# Fitting a minibinder to an ArsR family regulator

The binder covers a mostly helical surface of an ArsR family transcriptional regulator from Turicibacter, where nonpolar side chains lie among charged and polar ones.

Target sequence: MSKEEMIVDLFKCIGNPTRYKILKVLCERPLCVNKLNEAVGYSQPNISQHLKLMRMSGIVTCSKNGMNICYQIADDDIIKLLELAEDIVLKQRNRT

Starting binder, 93 residues: SKAERKKFKRNVKEIADAAEKYAGLSDEDFAKGFARALLSIDWNDDDFFDIIVEAAKKVGKKAARKILNFLEMLKDDNEKKYRKARRLIKKLL

Predicted structure:
């Protein structure tokens, strides 16, 4: 896979409303699946599929804590990317 | 609707092409690339597994086996749609 394809795929992954909400919640702290379902407000089966794909793609990592599966963003640069995207949008909205 | 059927067919082709592209990789590297392809399309809860099954029908047996191994890595034996998808792809092999 080319670098250009990998970069485009990364933005396509982030550019989904459900996955964006998951990533925003995880930017604040790692969370286990039950707490993620509470924070995002979707049913567990839908969020679980997104999380599994995001983990397999390498955008998030997971760890097992007893019976719980907990997720975190794999790379702090992904957090920085999301923060920059918010800055761009807020700057555009603040212009009158 | 007509637009939803057209989008489904585009998604199936894109996922089938990805599976063929990565079929020569290890199961781990295939799963990474295939997951990225699935994340890059606009699927909904109703057609997620249908896209995977239809893609497996359009590829050679090597790629179809990689898709089956990918489903095992997702592993949710309690989900009816997952079990159906796994069963249908096994029939192709």
């Amino acid at each position: 896979m080319s670098k250009e394809e990998m970069i485009v795929d990364l933005f396509k992954c982030i550019g989904n409303p459900t996955r964006y909400k998951i990533l925003k919640v995880l930017c604040e702290r790692p969370l286990c699946v039950n707490k993620l379902n509470e924070a995002v407000g979707y049913s567990q089966p839908n969020i679980s599929q997104h999380l599994k794909l995001m983990r397999m793609s390498g955008i998030v990592t997971c760890s097992k804590n007893g019976m719980n599966i907990c997720y975190q963003i794999a790379d702090d640069d992904i957090i920085k990317l999301l923060e920059l995207a918010e800055d761009i949008v807020l700057k555009q909205r603040n212009r009158t | 609707s007509k637009a939803e059927r057209k989008k489904f067919k585009r998604n199936v082709k894109e996922i089938a092409d990805a599976a063929e592209k990565y079929a020569g990789l290890s199961d781990e590297d295939f799963a990474k690339g295939f997951a990225r392809a699935l994340l890059s399309i606009d699927w909904n809860d109703d057609d997620f597994f249908d896209i995977i099954v239809e893609a497996a029908k359009k590829v050679g047996k090597k790629a179809a086996r990689k898709i089956l191994n990918f489903l095992e890595m997702l592993k949710d034996d309690n989900e009816k749609k997952y079990r159906k998808a796994r069963r249908l792809i096994k029939k192709l092999l």

Every structure and effect on binding here is a computational judgment, not a measurement. Each design edits the parent, the best binder so far, which stays until another beats it.

## The helical face and its rim

Is the design with L39F in helix 2 and L74S in helix 4 better than the parent, worse, or the same?

Result: Predicted to be worse. Phenylalanine keeps leucine's packing against the target's C13, R19, L53 and M54 and adds S57, but the backbone hydrogen bond to R19 disappears. Serine largely gives up leucine's contact with target K52 and M56. Either loss could matter.

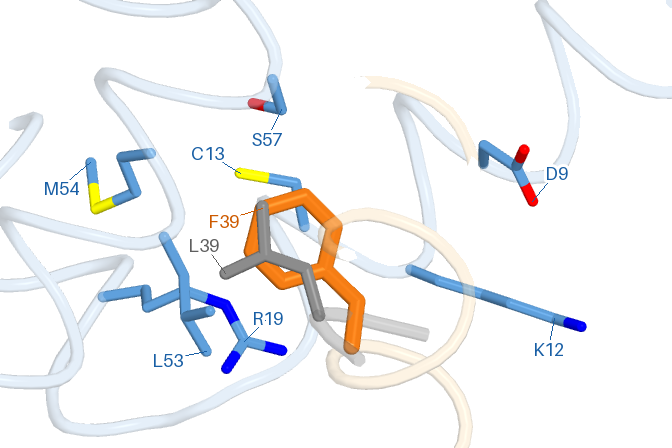
L39F near target C13, R19 and L53, with the old side chain gray, the new one orange and target residues blue. In every panel, a dashed line is a polar contact in that particular model; the discussion ignores those that don't recur across predictions.

Do F49Y in helix 3 and the loop edit D76G hurt or help binding?

Result: They are predicted to hurt badly, leaving no reliable bound structure. In the parent, F49 only grazes target Q49, while D76 forms a salt bridge with target K52. Glycine removes that charge and may loosen the loop.

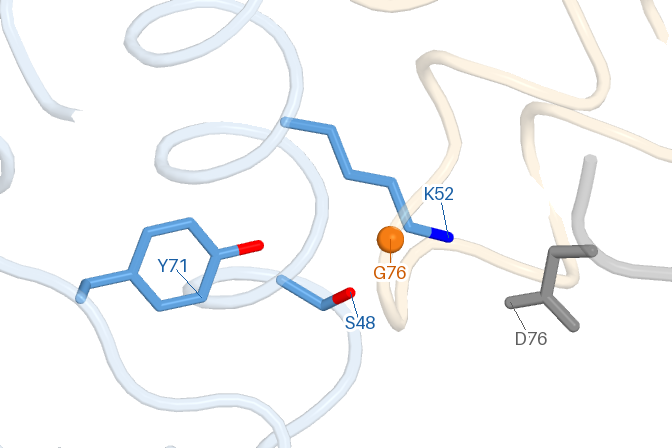
D76G laid onto the parent's pose, near target S48, K52 and Y71.

How do K32Y in helix 2 and F49Q affect the thermodynamic favourability of binding?

Result: It falls sharply in the prediction, and the binder cannot be placed with confidence. The parent's K32 rests against target S57. Since F49 hardly meets the target, a polar replacement might instead disturb the binder's own packing.

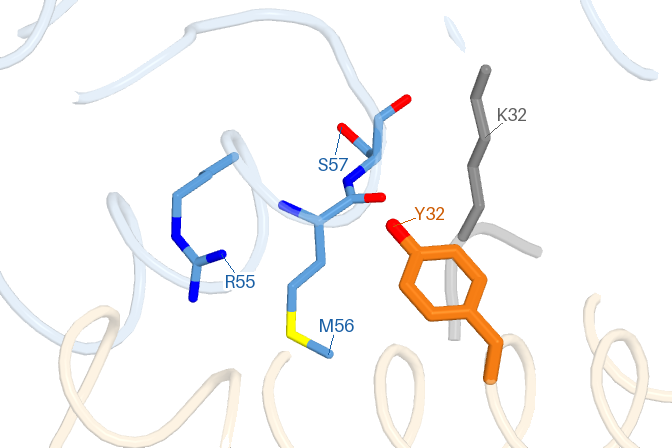
K32Y laid onto the parent's pose, near target R55, M56 and S57.

Are S40D in helix 2 and E72D in helix 4 expected to enhance or reduce affinity?

Result: Expected to reduce it. Aspartate 40 keeps serine's contact with target K12 and adds a salt bridge, while binder K21 loses its bridge to target E5. Position 72 has no lasting contact either way. A new charge pair does not guarantee a gain.

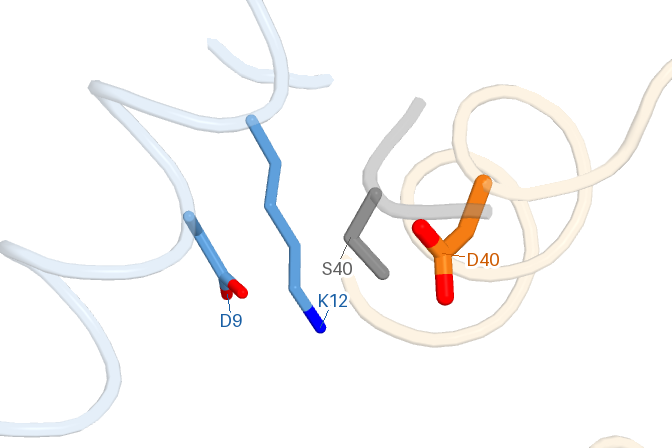
S40D beside target D9 and K12.

## Along helix 2

Would K13S in helix 1 with A35V in helix 2 be a step backward?

Result: No, a predicted step forward, and this becomes the parent. Valine meets target L53 and M56 as alanine does, with more nonpolar bulk, while position 13 stays out of steady contact. Binder R36 trades a hydrogen bond to target S57 for a salt bridge with D9. Better filling at 35 is a plausible but unisolated cause.

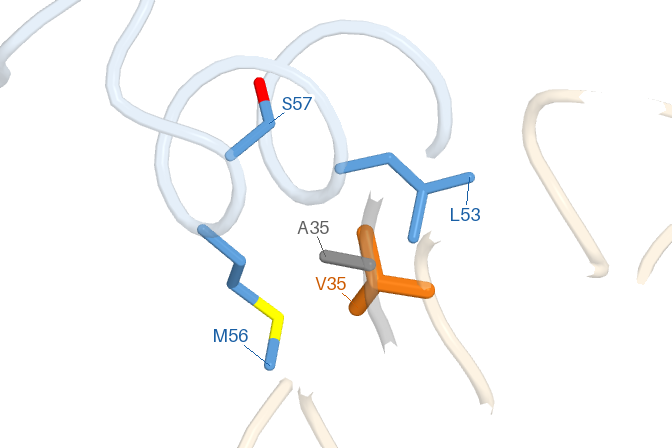
A35V beside target L53, M56 and S57.

How does R36S in helix 2, together with F49Y, change affinity?

Result: It probably raises predicted affinity, and both edits are carried forward. Serine replaces arginine's salt bridge to target D9 with a hydrogen bond, and binder S40 gains one to target K12. Tyrosine lies against target Q49, as phenylalanine does in the parent. Its acceptance here casts suspicion on D76G in the earlier pairing.

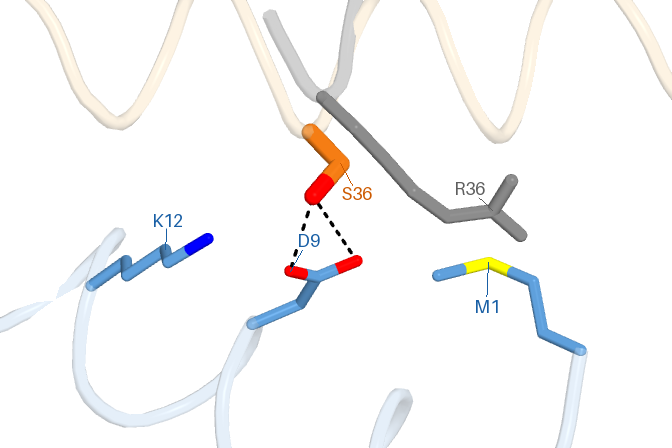
R36S near target M1, D9 and K12.

Is the design with S36R and the loop edit N44D better, worse, or the same?

Result: About the same in the model, so the parent stays. Arginine restores the salt bridge with target D9, while position 44 loses its backbone hydrogen bond to target N46. The edits may offset each other, or serine may have little advantage over arginine.

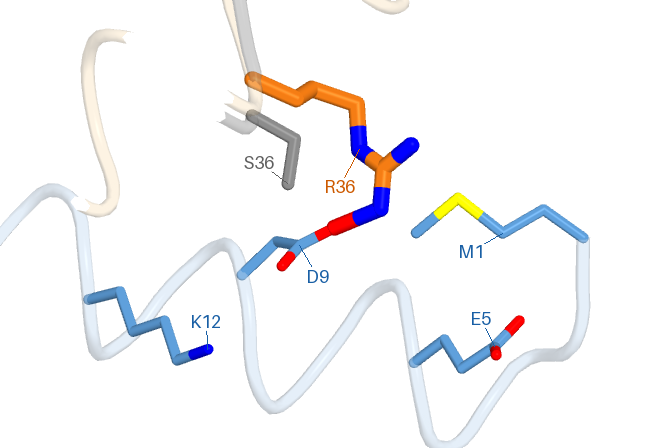
S36R near target M1, E5, D9 and K12.

## Helix 4 and the loops

Do L74I at the end of helix 4 and K75L in the following loop hurt or help?

Result: They are predicted to hurt. Isoleucine contacts target K52 in place of M56, and position 75 swaps a backbone hydrogen bond to K52 for packing against target I69. Binder L39 also loses target R19. New polar contacts from binder Y49 and E79 apparently cannot compensate.

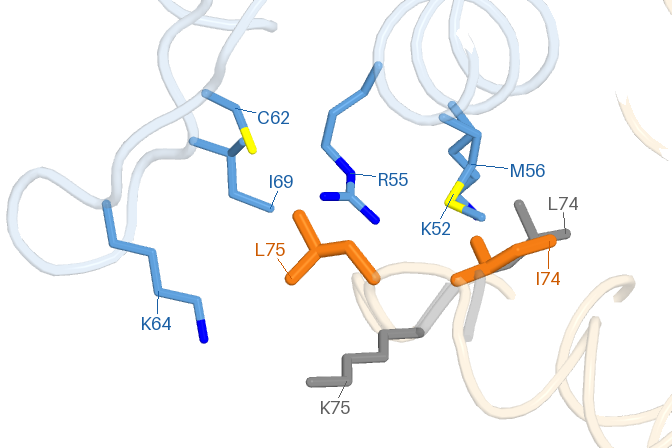
L74I and K75L near target K52, R55, M56 and I69.

What does M73K in helix 4 do to the favourability of binding?

Result: It goes down in the prediction. Methionine's backbone hydrogen bond to target R55 is lost, and lysine lies against target M56. A positive charge may sit poorly beside that nonpolar side chain and the neighbouring arginine.

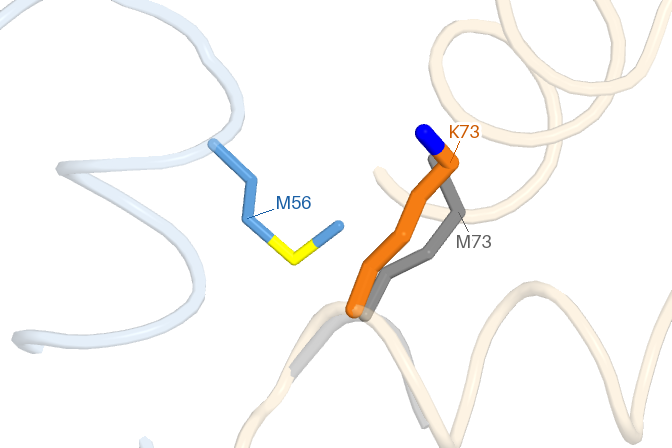
M73K beside target M56.

Should we expect N44T, with F70L in helix 4, to enhance or reduce affinity?

Result: Expected to reduce it. Threonine loses the backbone hydrogen bond to target N46. Leucine still meets target M56, but is smaller than phenylalanine. Binder L39 loses target R19 and binder F48 loses target L53, suggesting a shift across the interface.

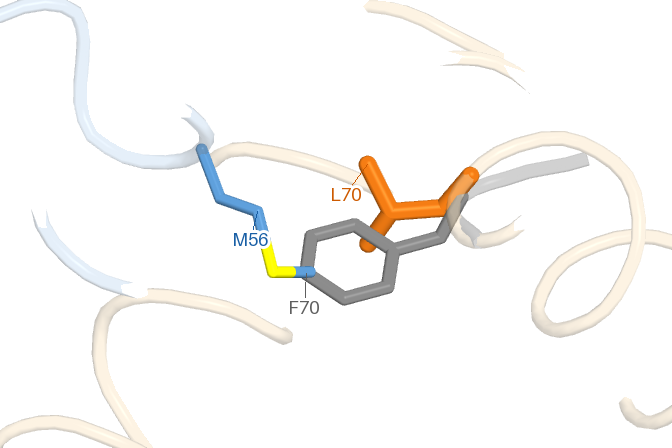
F70L beside target M56, with the parent laid onto the new pose.

Would the loop edits D45E and E79S set this binder back?

Result: Yes, predicted binding worsens. Glutamate rests on target P45 just as aspartate does, and serine gives up only a marginal touch on target Q49. These changes explain little, though binder K75 also loses its backbone hydrogen bond to target K52.

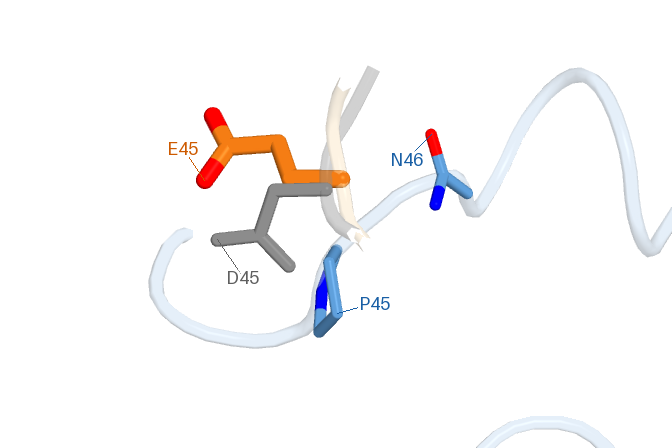
D45E beside target P45 and N46.

What happens to affinity with W43Q and N44M, in the loop after helix 2?

Result: Predicted affinity drops steeply. Tryptophan spreads across target N46, H50 and L53, whereas glutamine scarcely reaches L53. Methionine keeps the backbone hydrogen bond to N46 and picks up H50, but probably cannot replace a broad aromatic ring.

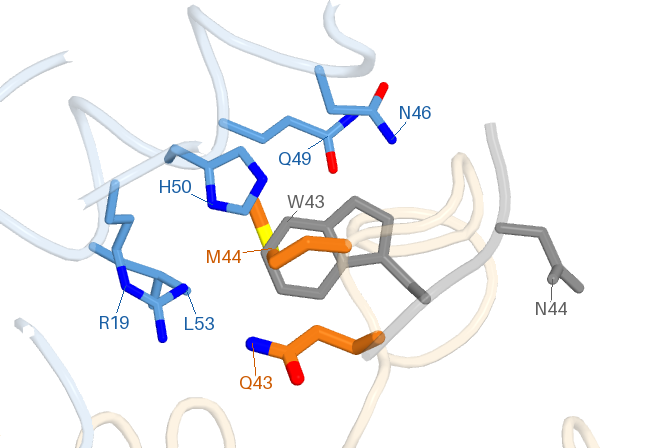
W43Q and N44M near target N46, H50 and L53.

## Around the target's L53 and M56, and beside D9

With L39R and L74V, is the design better, worse, or the same?

Result: Predicted to be far worse, with no dependable binding arrangement. The parent's L39 nestles against target C13, R19 and L53, where arginine would bring a charge into nonpolar packing and near another positive charge. Valine also shortens the side chain facing target M56.

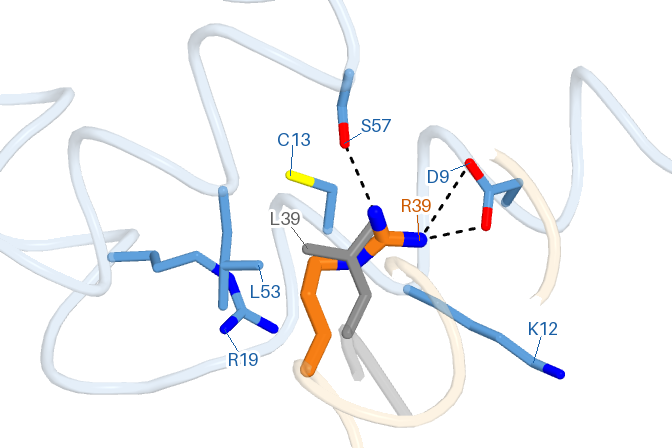
L39R near target C13, R19 and L53.

Does V35L in helix 2 hurt or help binding?

Result: It is predicted to help, and becomes the parent. Valine contacts only target M56, whereas leucine spans L53, M56 and S57. Its longer reach probably fills this patch better, and leucine also suits a helix. As the sole edit, it earns the credit.

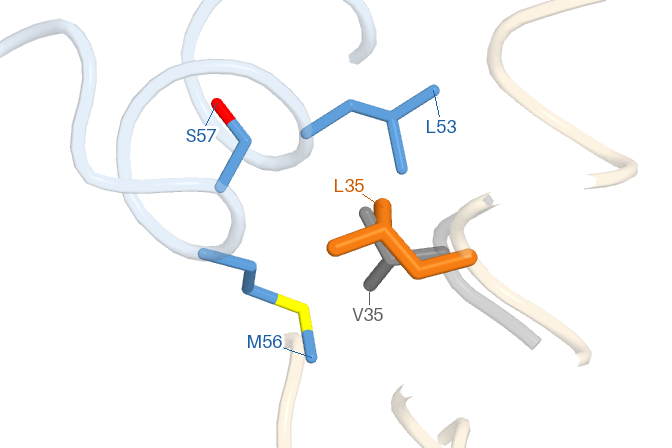
V35L beside target L53, M56 and S57.

How does S36K affect the favourability of binding?

Result: It goes down in the model. Serine now hydrogen-bonds to both target D9 and K12, while lysine merely leans on D9 without a salt bridge. The lost polar bonding is a likelier cause than length or charge, since arginine, which does bridge to D9, appears tolerated.

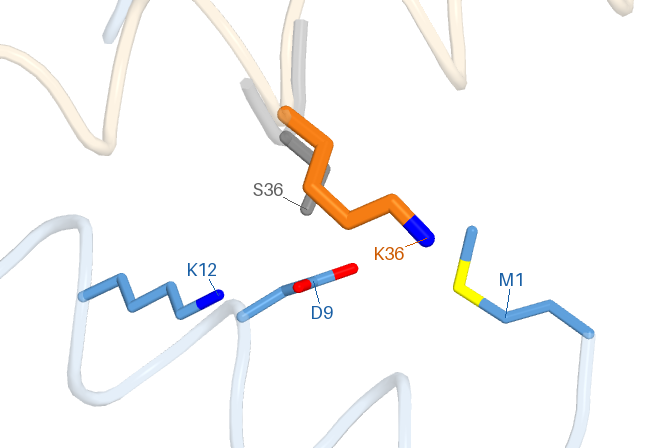
S36K near target M1, D9 and K12.

Are L74Y and the loop edit E79N expected to enhance or reduce affinity?

Result: Expected to reduce it greatly. Tyrosine still meets target M56, and position 79 still just brushes target Q49. However, binder M73 loses M56, and hydrogen bonds vanish from binder D42 to target N16 and binder K75 to target K52. The larger ring may displace its neighbours.

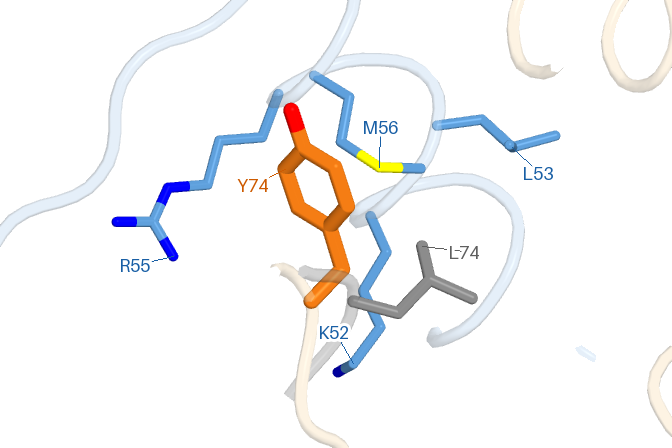
L74Y near target K52, L53, R55 and M56.

## What the target wants

The best design overall carries K13S, A35L, R36S and F49Y. It is predicted to bind far better than the start, with a confidently modelled interface.

Final sequence: SKAERKKFKRNVSEIADAAEKYAGLSDEDFAKGFLSALLSIDWNDDDFYDIIVEAAKKVGKKAARKILNFLEMLKDDNEKKYRKARRLIKKLL

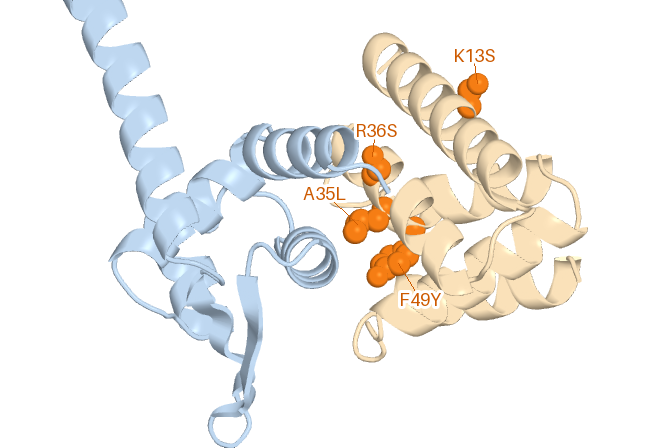
The final complex, with the target pale blue, the binder pale orange and side chains that differ from the start as orange spheres.

The predictions favor nonpolar cover over the target's L53 and M56. Binder L35 spans both, with the clearest evidence from a single edit. Binder L38, L39, W43 and F48 surround L53, while F70, M73 and L74 meet M56. Leucine appears suitable at 39 and 74, and a broad aromatic ring at 43, although their replacements all come with a second edit.

At the rim, the predictions favor side chains that make polar bonds: binder S36 to target D9 and K12, D42 to N16, and D76 to S48 and Q49. Backbone hydrogen bonds from binder L39 to target R19 and binder K75 to target K52 also seem worth keeping.

They argue against lysine at binder positions 36 and 73 and, less directly, against charge at 39, loss of the ring at 43, glycine at 76, and reshaping the side chain at 74. An added salt bridge alone is no assurance of better predicted binding.